# Shaping a minibinder against RNA pyrophosphohydrolase

The starting design was a helical minibinder of 63 residues, modelled against RNA pyrophosphohydrolase from Pseudomonadota.

Target sequence: MNDKSYRKNVGLIVLNQENQLLVCRRKGQQTWQFPQGGIDTGESPRAAAHRELFEEVGIKQKDVKIIQKSSHWYHYDLPTKYQKRSESMKQFKGQTQKWFLFKALAELEINLLNEIEQEFVDHKWVSFWYPLSHIVPFKKDVYAKVLNEFLPTYIAIAND

Starting binder: SLEKEVEELEKEVHNFSEEDAQLILKTLKFILALAKEKGDEKRAKVFEKMIRIVEKYMKEREQ

The predicted pose of the binder on its target:
């Protein structure tokens, strides 16, 4: 079999105390996305989720709890344009992601400067539906499915 | 708030694919049924608004 594989990844949806969703923007892009990152060899998806939250946006494990994880791995293909961004991504057809819904236990302090090579340059807190119209097209299907899976949980905790 | 989410859905619905709109509509109908079972009329009305928004979009897309 000669097909490229998918890179294993976690996607991270964080609700602050007001139940707004955290989205971030990469340098040079107009789109907004959820934090995400690769799962290291020997690392569980849950461990990767907490590690990436801290690395990407400075959120500590003690300040959030996982209120849902996706029941499925969600795949998307990377267009050739995006595959050329790094040598590590060239060998993959796209990403396969396990998604985690977090709820803040305290007011969250966002820090985008935890890594030498800063991935995100901006962040904001948005409504539940906002990401679907602001994400790059090749991720829209996965975002819609993940948000839909988490919608009943979101509704259960949302304020009237 | 849930009312705020109705406003945001109206802004965003035009960006749904047909497949995604169908999935979201199915989930909203499930949520509505639960609200009605619990007698939560206030929430039921909110979910009915969301359903109408998605259904209107789907009808417009068929034309």
């Amino acid at each position: 079999m000669n097909d490229k594989s998918y890179r294993k990844n976690v996607g991270l949806i964080v609700l602050n105390q007001e139940n707004q969703l955290l989205v971030c923007r990469r340098k040079g892009q107009q789109t907004w996305q959820f934090p995400q990152g690769g799962i290291d060899t020997g690392e569980s998806p849950r461990a990767a989720a907490h590690r990436e939250l801290f690395e990407e946006v400075g959120i500590k494990q003690k300040d959030v709890k996982i209120i849902q994880k996706s029941s499925h791995w969600y795949h998307y293909d990377l267009p050739t344009k995006y595959q050329k961004r790094s040598e590590s991504m060239k060998q993959f057809k796209g990403q396969t992601q396990k998604w985690f819904l977090f709820k803040a236990l305290a007011e969250l302090e966002i820090n985008l400067l935890n890594e030498i090579e800063q991935e995100f340059v901006d962040h904001k807190w948005v409504s539940f539906w906002y990401p679907l119209s602001h994400i790059v097209p090749f991720k829209k299907d996965v975002y819609a499915k993940v948000l839909n899976e988490f919608l009943p949980t979101y509704i259960a905790i949302a304020n009237d | 708030s849930l009312e705020k989410e109705v406003e945001e859905l109206e802004k965003e619905v035009h960006n749904f694919s047909e497949e995604d709109a169908q999935l979201i509509l199915k989930t909203l109908k499930f949520i509505l049924a639960l609200a009605k079972e619990k007698g939560d009329e206030k929430r039921a009305k909110v979910f009915e608004k969301m359903i109408r928004i998605v259904e209107k979009y789907m009808k417009e897309r068929e034309q």

The binder's first helix ran along the target's Ser127 to Ser133, with Leu9, Glu12 and the loop residue Phe16 gathered around target Trp129. Its second helix lay against the target from Ala144 to Ile155, and Arg43, on its third, reached target Asp160.

All structures here were computed, and the outcomes come from predictions rather than measured affinities. Each design was compared with the parent, the best design up to that point.

## Design 1

Swapping serine 1 to glutamate, glutamate 12 to glutamine and isoleucine 31 to threonine greatly weakened predicted binding. Gln12 kept a hydrogen bond to target Ser133 but lost Tyr130. The smaller, polar Thr31 held target Ile155 but let go of Leu151 and Pro152, a plausible cost on a hydrophobic patch. Position 1 hardly touched the target either way.

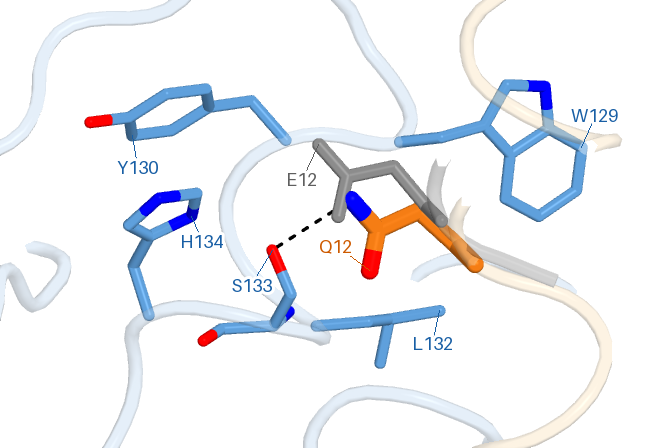
Glutamate 12 to glutamine near target Trp129, Tyr130 and Ser133, with the old side chain gray, the new one orange and target residues blue. Only one of the repeated predictions is pictured each time, with dashes for its possible hydrogen bonds; the text follows the consensus of the predictions, so the two can differ.

## Design 2

Serine 1 to phenylalanine, leucine 23 to valine and phenylalanine 47 to glutamine were together expected to weaken binding. Phe1 found no steady partner, the shorter Val23 lost target Lys145, and Gln47 only grazed target Ile155, where the ring had rested. Thinner packing may explain the drop.

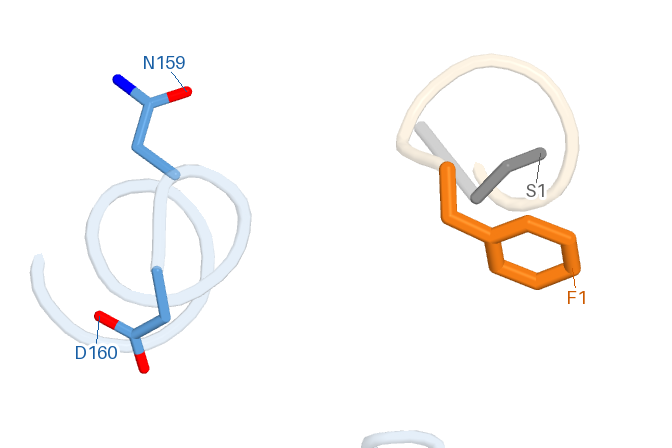
Serine 1 to phenylalanine, with target Asn159 and Asp160.

## Design 3

Carrying glutamate 5 to valine, the binder was predicted to attach about as firmly as the parent. Glu5 had hydrogen-bonded to target Tyr154 and the Phe128 backbone. Val5 instead packed against Trp129 and Tyr154 and bonded to Trp129 through its backbone, apparently an even trade. The parent stayed.

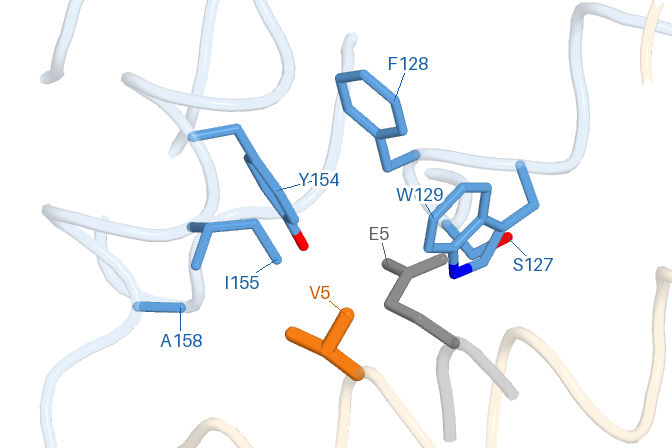
Glutamate 5 to valine, with target Phe128, Trp129 and Tyr154.

## Design 4

Leucine 9 to histidine, leucine 28 to arginine and arginine 43 to methionine seemed to leave modelled affinity roughly intact. The binder sat differently, however. His9 hydrogen-bonded to target Trp129 and also reached Phe128, Tyr154 and Ile155. Arg28 traded packing on target Leu151 for a hydrogen bond to Asn148, while Met43 made no lasting contact. Gains may have offset losses, and the swaps were not kept.

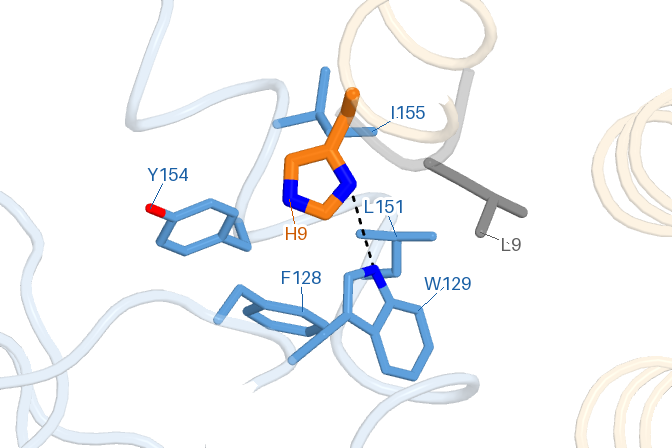
Leucine 9 to histidine near target Trp129 and Tyr154, with the old binder laid onto the new pose.

## Design 5

Swapping glutamate 12 to histidine strengthened predicted binding. His12 kept the contacts with target Trp129 and Tyr130 and the hydrogen bond to Ser133, and added packing against that serine. A ring that can hydrogen-bond probably suited this aromatic and polar spot. Elsewhere, binder Asn15 bonded to target Lys140, and binder Asp20 formed a salt bridge with Lys145. This design became the parent.

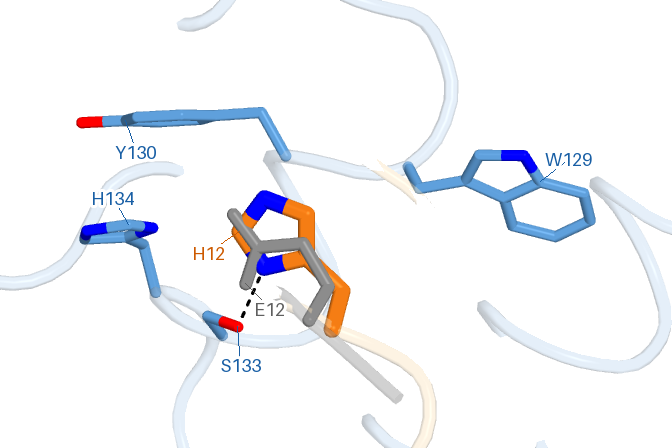
Glutamate 12 to histidine, with target Trp129, Tyr130 and Ser133.

## Design 6

Arginine 43 to leucine was expected to weaken binding. Arg43 had formed a salt bridge with target Asp160 and hydrogen bonds to the backbone of Ile155 and Ala158. Leucine packed against Ile155 and Asn159 but had neither the charge nor the donors to replace those links.

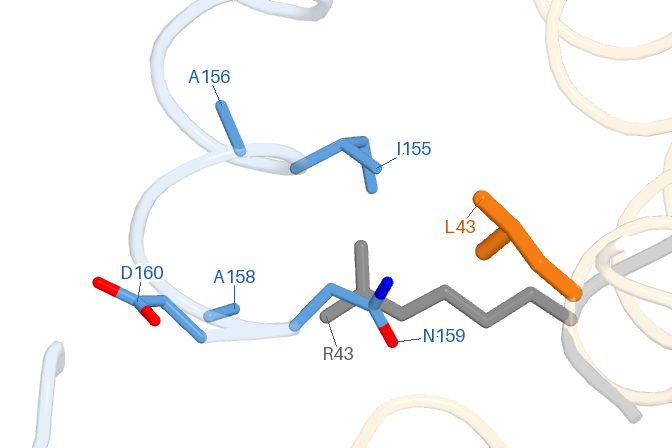
Arginine 43 to leucine, with target Ile155, Ala158, Asn159 and Asp160.

## Design 7

With isoleucine 24 to threonine, the binder was predicted to attach less firmly. Thr24 still touched target Trp129, and a hydrogen bond replaced its packing on Asn148. In this parent, the bond perhaps failed to repay the lost hydrophobic bulk.

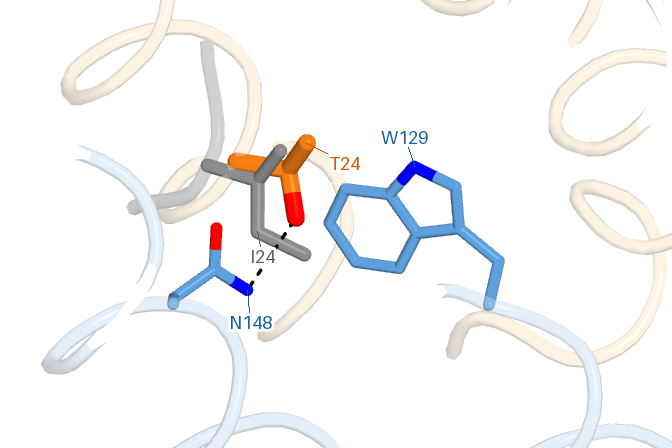
Isoleucine 24 to threonine, with target Trp129 and Asn148.

## Design 8

Leucine 9 to aspartate seemed to diminish modelled affinity sharply. Leu9 had rested on target Trp129, and without it the binder could not be placed reliably. Burying a negative charge against that ring was likely costly.

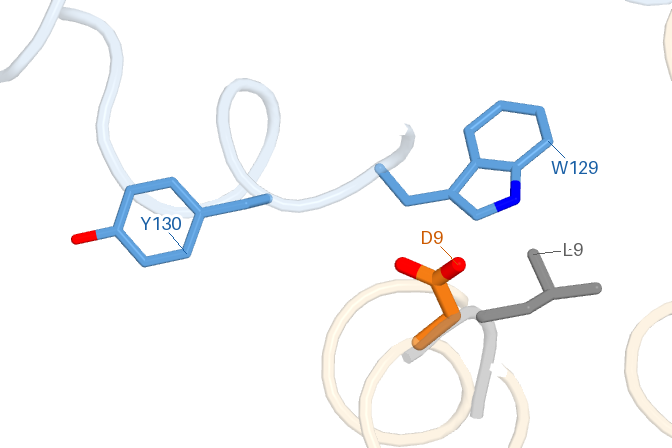
Leucine 9 to aspartate near target Trp129 and Tyr130, laid onto the parent's pose.

## Design 9

The predicted effect of leucine 2 to isoleucine, isoleucine 24 to threonine and arginine 43 to leucine was weaker binding. Ile2 packed against target Ile155, Ala158 and Asn159 but lacked Leu2's backbone hydrogen bond to Asn159. Thr24 again bonded to target Asn148, and Leu43 again gave up the salt bridge. Those two swaps had each been setbacks alone, and Ile2 did not rescue them.

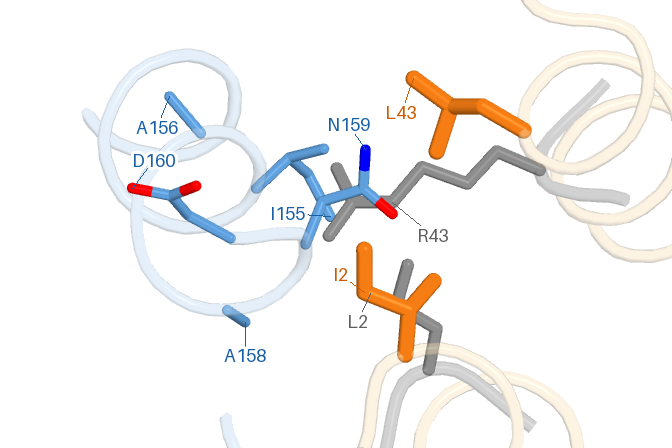
Leucine 2 to isoleucine and arginine 43 to leucine, with target Ile155, Ala158, Asn159 and Asp160.

## Design 10

Glutamate 8 to methionine, leucine 9 to lysine and leucine 23 to valine were expected to weaken binding severely. No dependable pose emerged. Methionine could not replicate Glu8's hydrogen bond to target Ser127, while Leu23 had only brushed target Asn148. A charge at position 9, beside target Trp129, was again a suspect, though this design did not isolate it.

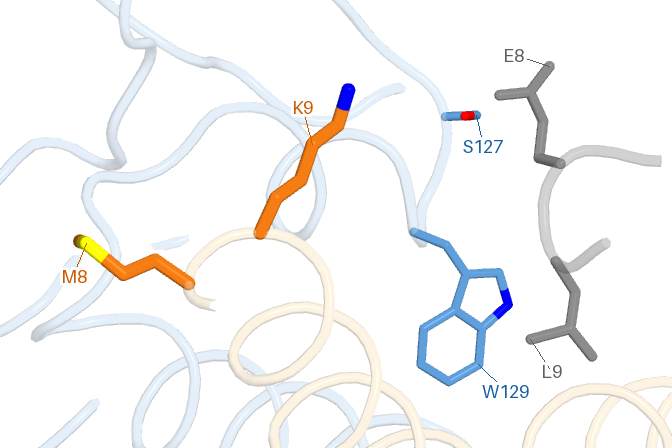
Glutamate 8 to methionine and leucine 9 to lysine near target Ser127 and Trp129, laid onto the parent's pose.

## Design 11

Carrying leucine 9 to valine, histidine 12 to glutamate and glutamate 19 to phenylalanine, the binder was predicted to attach far less firmly. Val9 still met target Trp129, Glu12 lost the packing on Ser133, and Phe19 only skimmed Asp141. Binder Glu5 and Glu8 also lost hydrogen bonds to target Phe128 and Ser127, suggesting a less settled first helix.

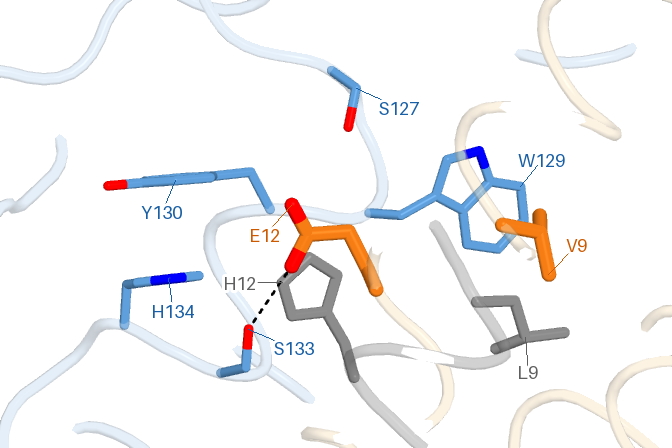
Histidine 12 to glutamate and leucine 9 to valine, with target Ser127, Trp129 and Ser133.

## Design 12

Histidine 12 to glutamate, isoleucine 24 to threonine and arginine 43 to leucine seemed to diminish modelled affinity greatly. Glu12 matched the histidine's contacts, so these revealed little. Thr24 bonded to target Asn148, while Leu43 lost the links to Asp160 and the nearby backbone. Each swap had been the poorer choice when compared alone, and their costs may have accumulated.

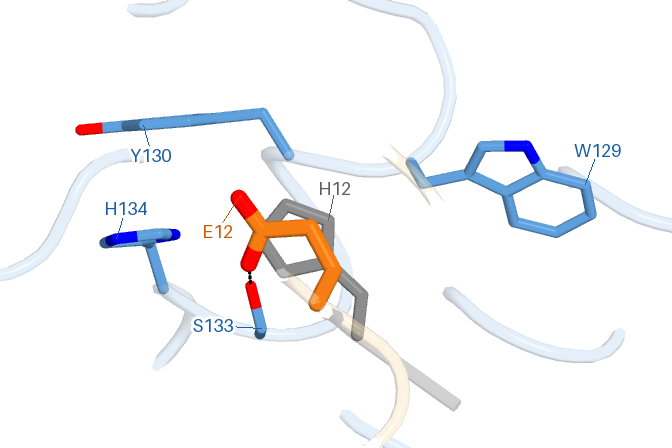
Histidine 12 to glutamate, with target Trp129, Tyr130 and Ser133.

## Design 13

Swapping arginine 43 to tyrosine greatly weakened predicted binding. Tyr43 packed against target Asn159 and hydrogen-bonded to it, but the Asp160 salt bridge and arginine's bonds to the target backbone vanished. Binder Leu2 also lost its bond to Asn159. A neutral ring appeared a poor substitute for a flexible, positive side chain.

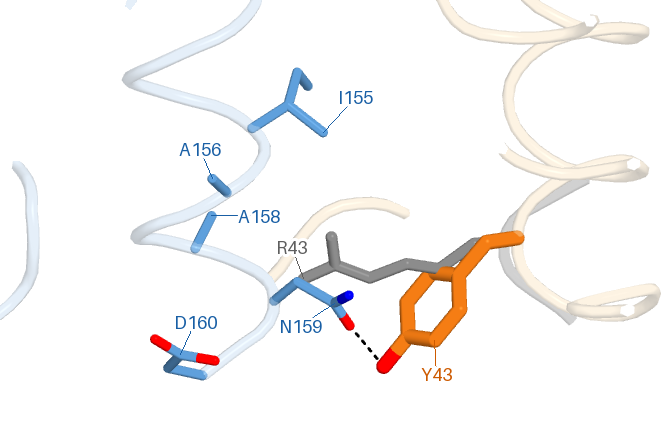
Arginine 43 to tyrosine, with target Ile155, Ala158, Asn159 and Asp160.

## Design 14

Asparagine 15 to glycine, glutamate 19 to phenylalanine and isoleucine 24 to threonine were expected to improve binding. Gly15 gave up asparagine's contacts with target Leu132 and Ser133 but bonded to Lys140 through its backbone. Where Glu19 had scarcely reached target Lys145, Phe19 lay against Asp141, Ala144 and Lys145. Thr24 bonded to target Asn148.

Losing a side chain at 15 may have let the ring settle in, though no swap could be credited alone. All three were carried into the new parent.

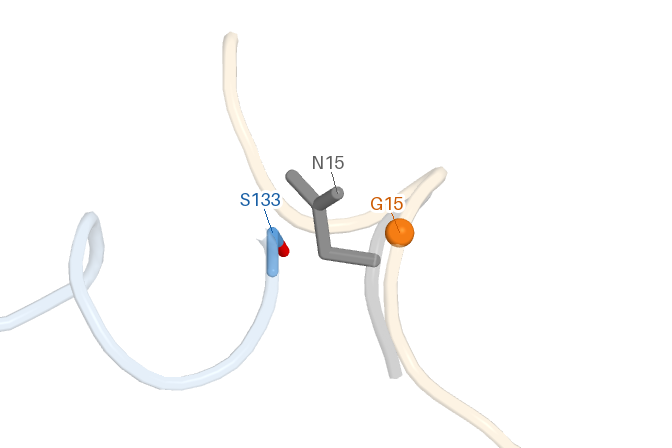
Asparagine 15 to glycine near target Ser133, with the old binder laid onto the new pose.

## Design 15

With glutamate 5 to isoleucine, phenylalanine 16 to leucine and threonine 27 to histidine, the binder was predicted to attach much less firmly. Its position became uncertain. In the parent, Glu5 had bonded to target Tyr154, Phe16 had covered Trp129 and Leu132, and Thr27 had bonded to Asn148. Valine's earlier tolerance at 5 hinted that the other swaps mattered more.

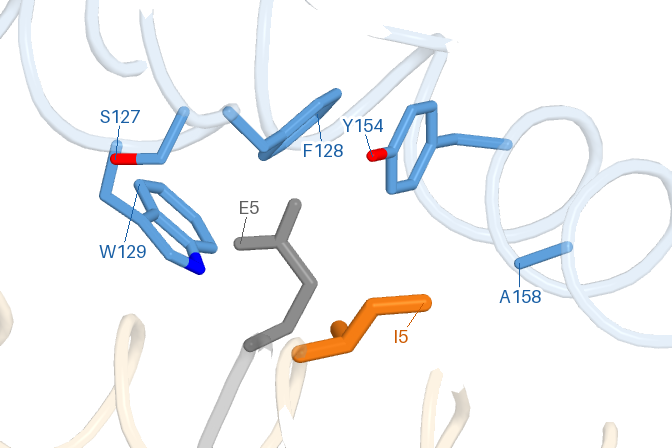
Glutamate 5 to isoleucine, with target Phe128, Trp129 and Tyr154.

## Design 16

Leucine 2 to tryptophan seemed to cut modelled affinity steeply. Trp2 reached target Ile155 but lost leucine's packing on Ala158 and backbone bond to Asn159. Binder Glu5 and Thr24 also stopped packing on target Trp129, so the bulky ring may have disturbed the wider fit.

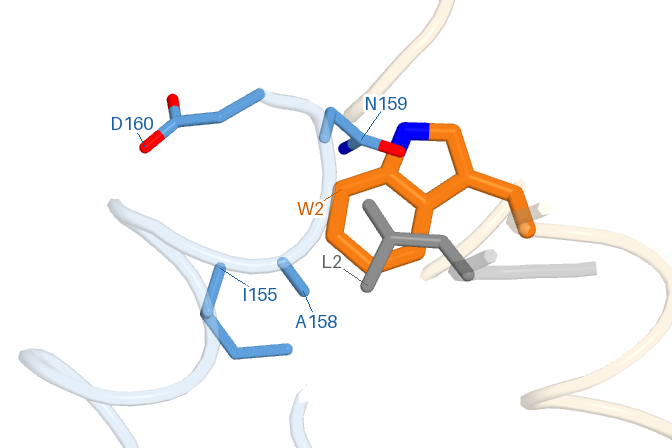
Leucine 2 to tryptophan, with target Ile155, Ala158 and Asn159.

## Design 17

Swapping glutamate 5 to aspartate left predicted binding about as it was. The shorter acid still packed against and hydrogen-bonded to target Trp129 and Tyr154, which probably explained the tie. The parent stayed.

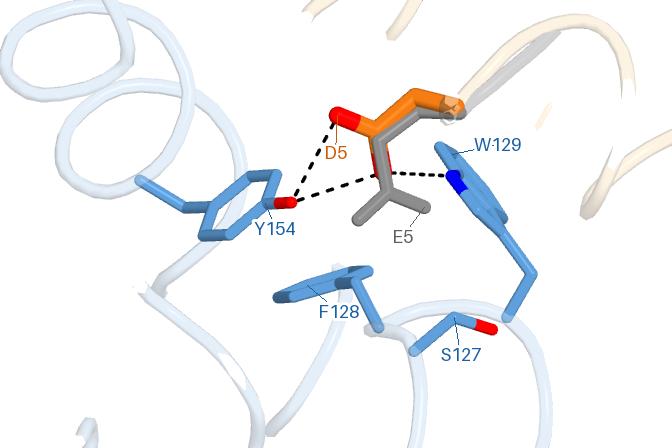
Glutamate 5 to aspartate, with target Trp129 and Tyr154.

## What this target wants

Design 14 was the best overall, carrying His12, Gly15, Phe19 and Thr24. It had a confidently modelled interface and was predicted to bind far better than the start.

Final binder: SLEKEVEELEKHVHGFSEFDAQLTLKTLKFILALAKEKGDEKRAKVFEKMIRIVEKYMKEREQ

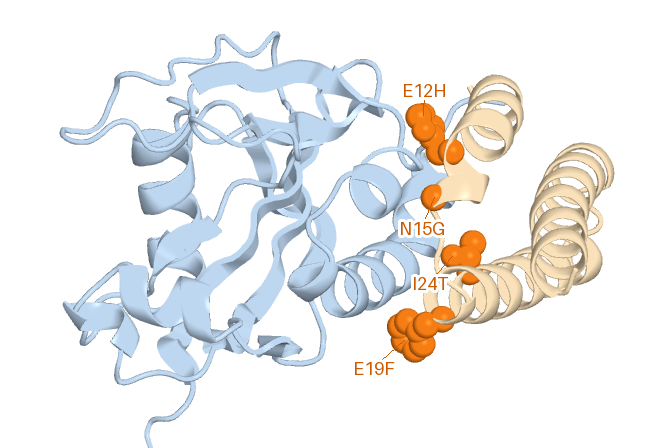
The final complex, with the target pale blue, the binder pale orange and side chains that differ from the start as orange spheres.

The predictions favored uncharged cover around target Trp129: leucine at binder position 9, with Phe16 alongside, and histidine over glutamate at 12. At the target's tail, they favored a modestly sized Leu2 and, in this pose, a positive Arg43 to engage Asp160 and the nearby backbone. Position 5 was forgiving, accepting valine or aspartate.

Elsewhere, the preferred design kept hydrophobic Leu23, Ile31 and Phe47 against the target helix from Ala144 to Ile155, with polar Glu8 and Thr27 bonding to target Ser127 and Asn148, though none was tested alone. Gly15, Phe19 and Thr24 were favored as a set, and Phe19 and Thr24 had each appeared in poorer designs without the other two.

The clearest things to avoid, by these predictions, were a charge at 9, a bulky ring at 2, and leucine or tyrosine in place of Arg43.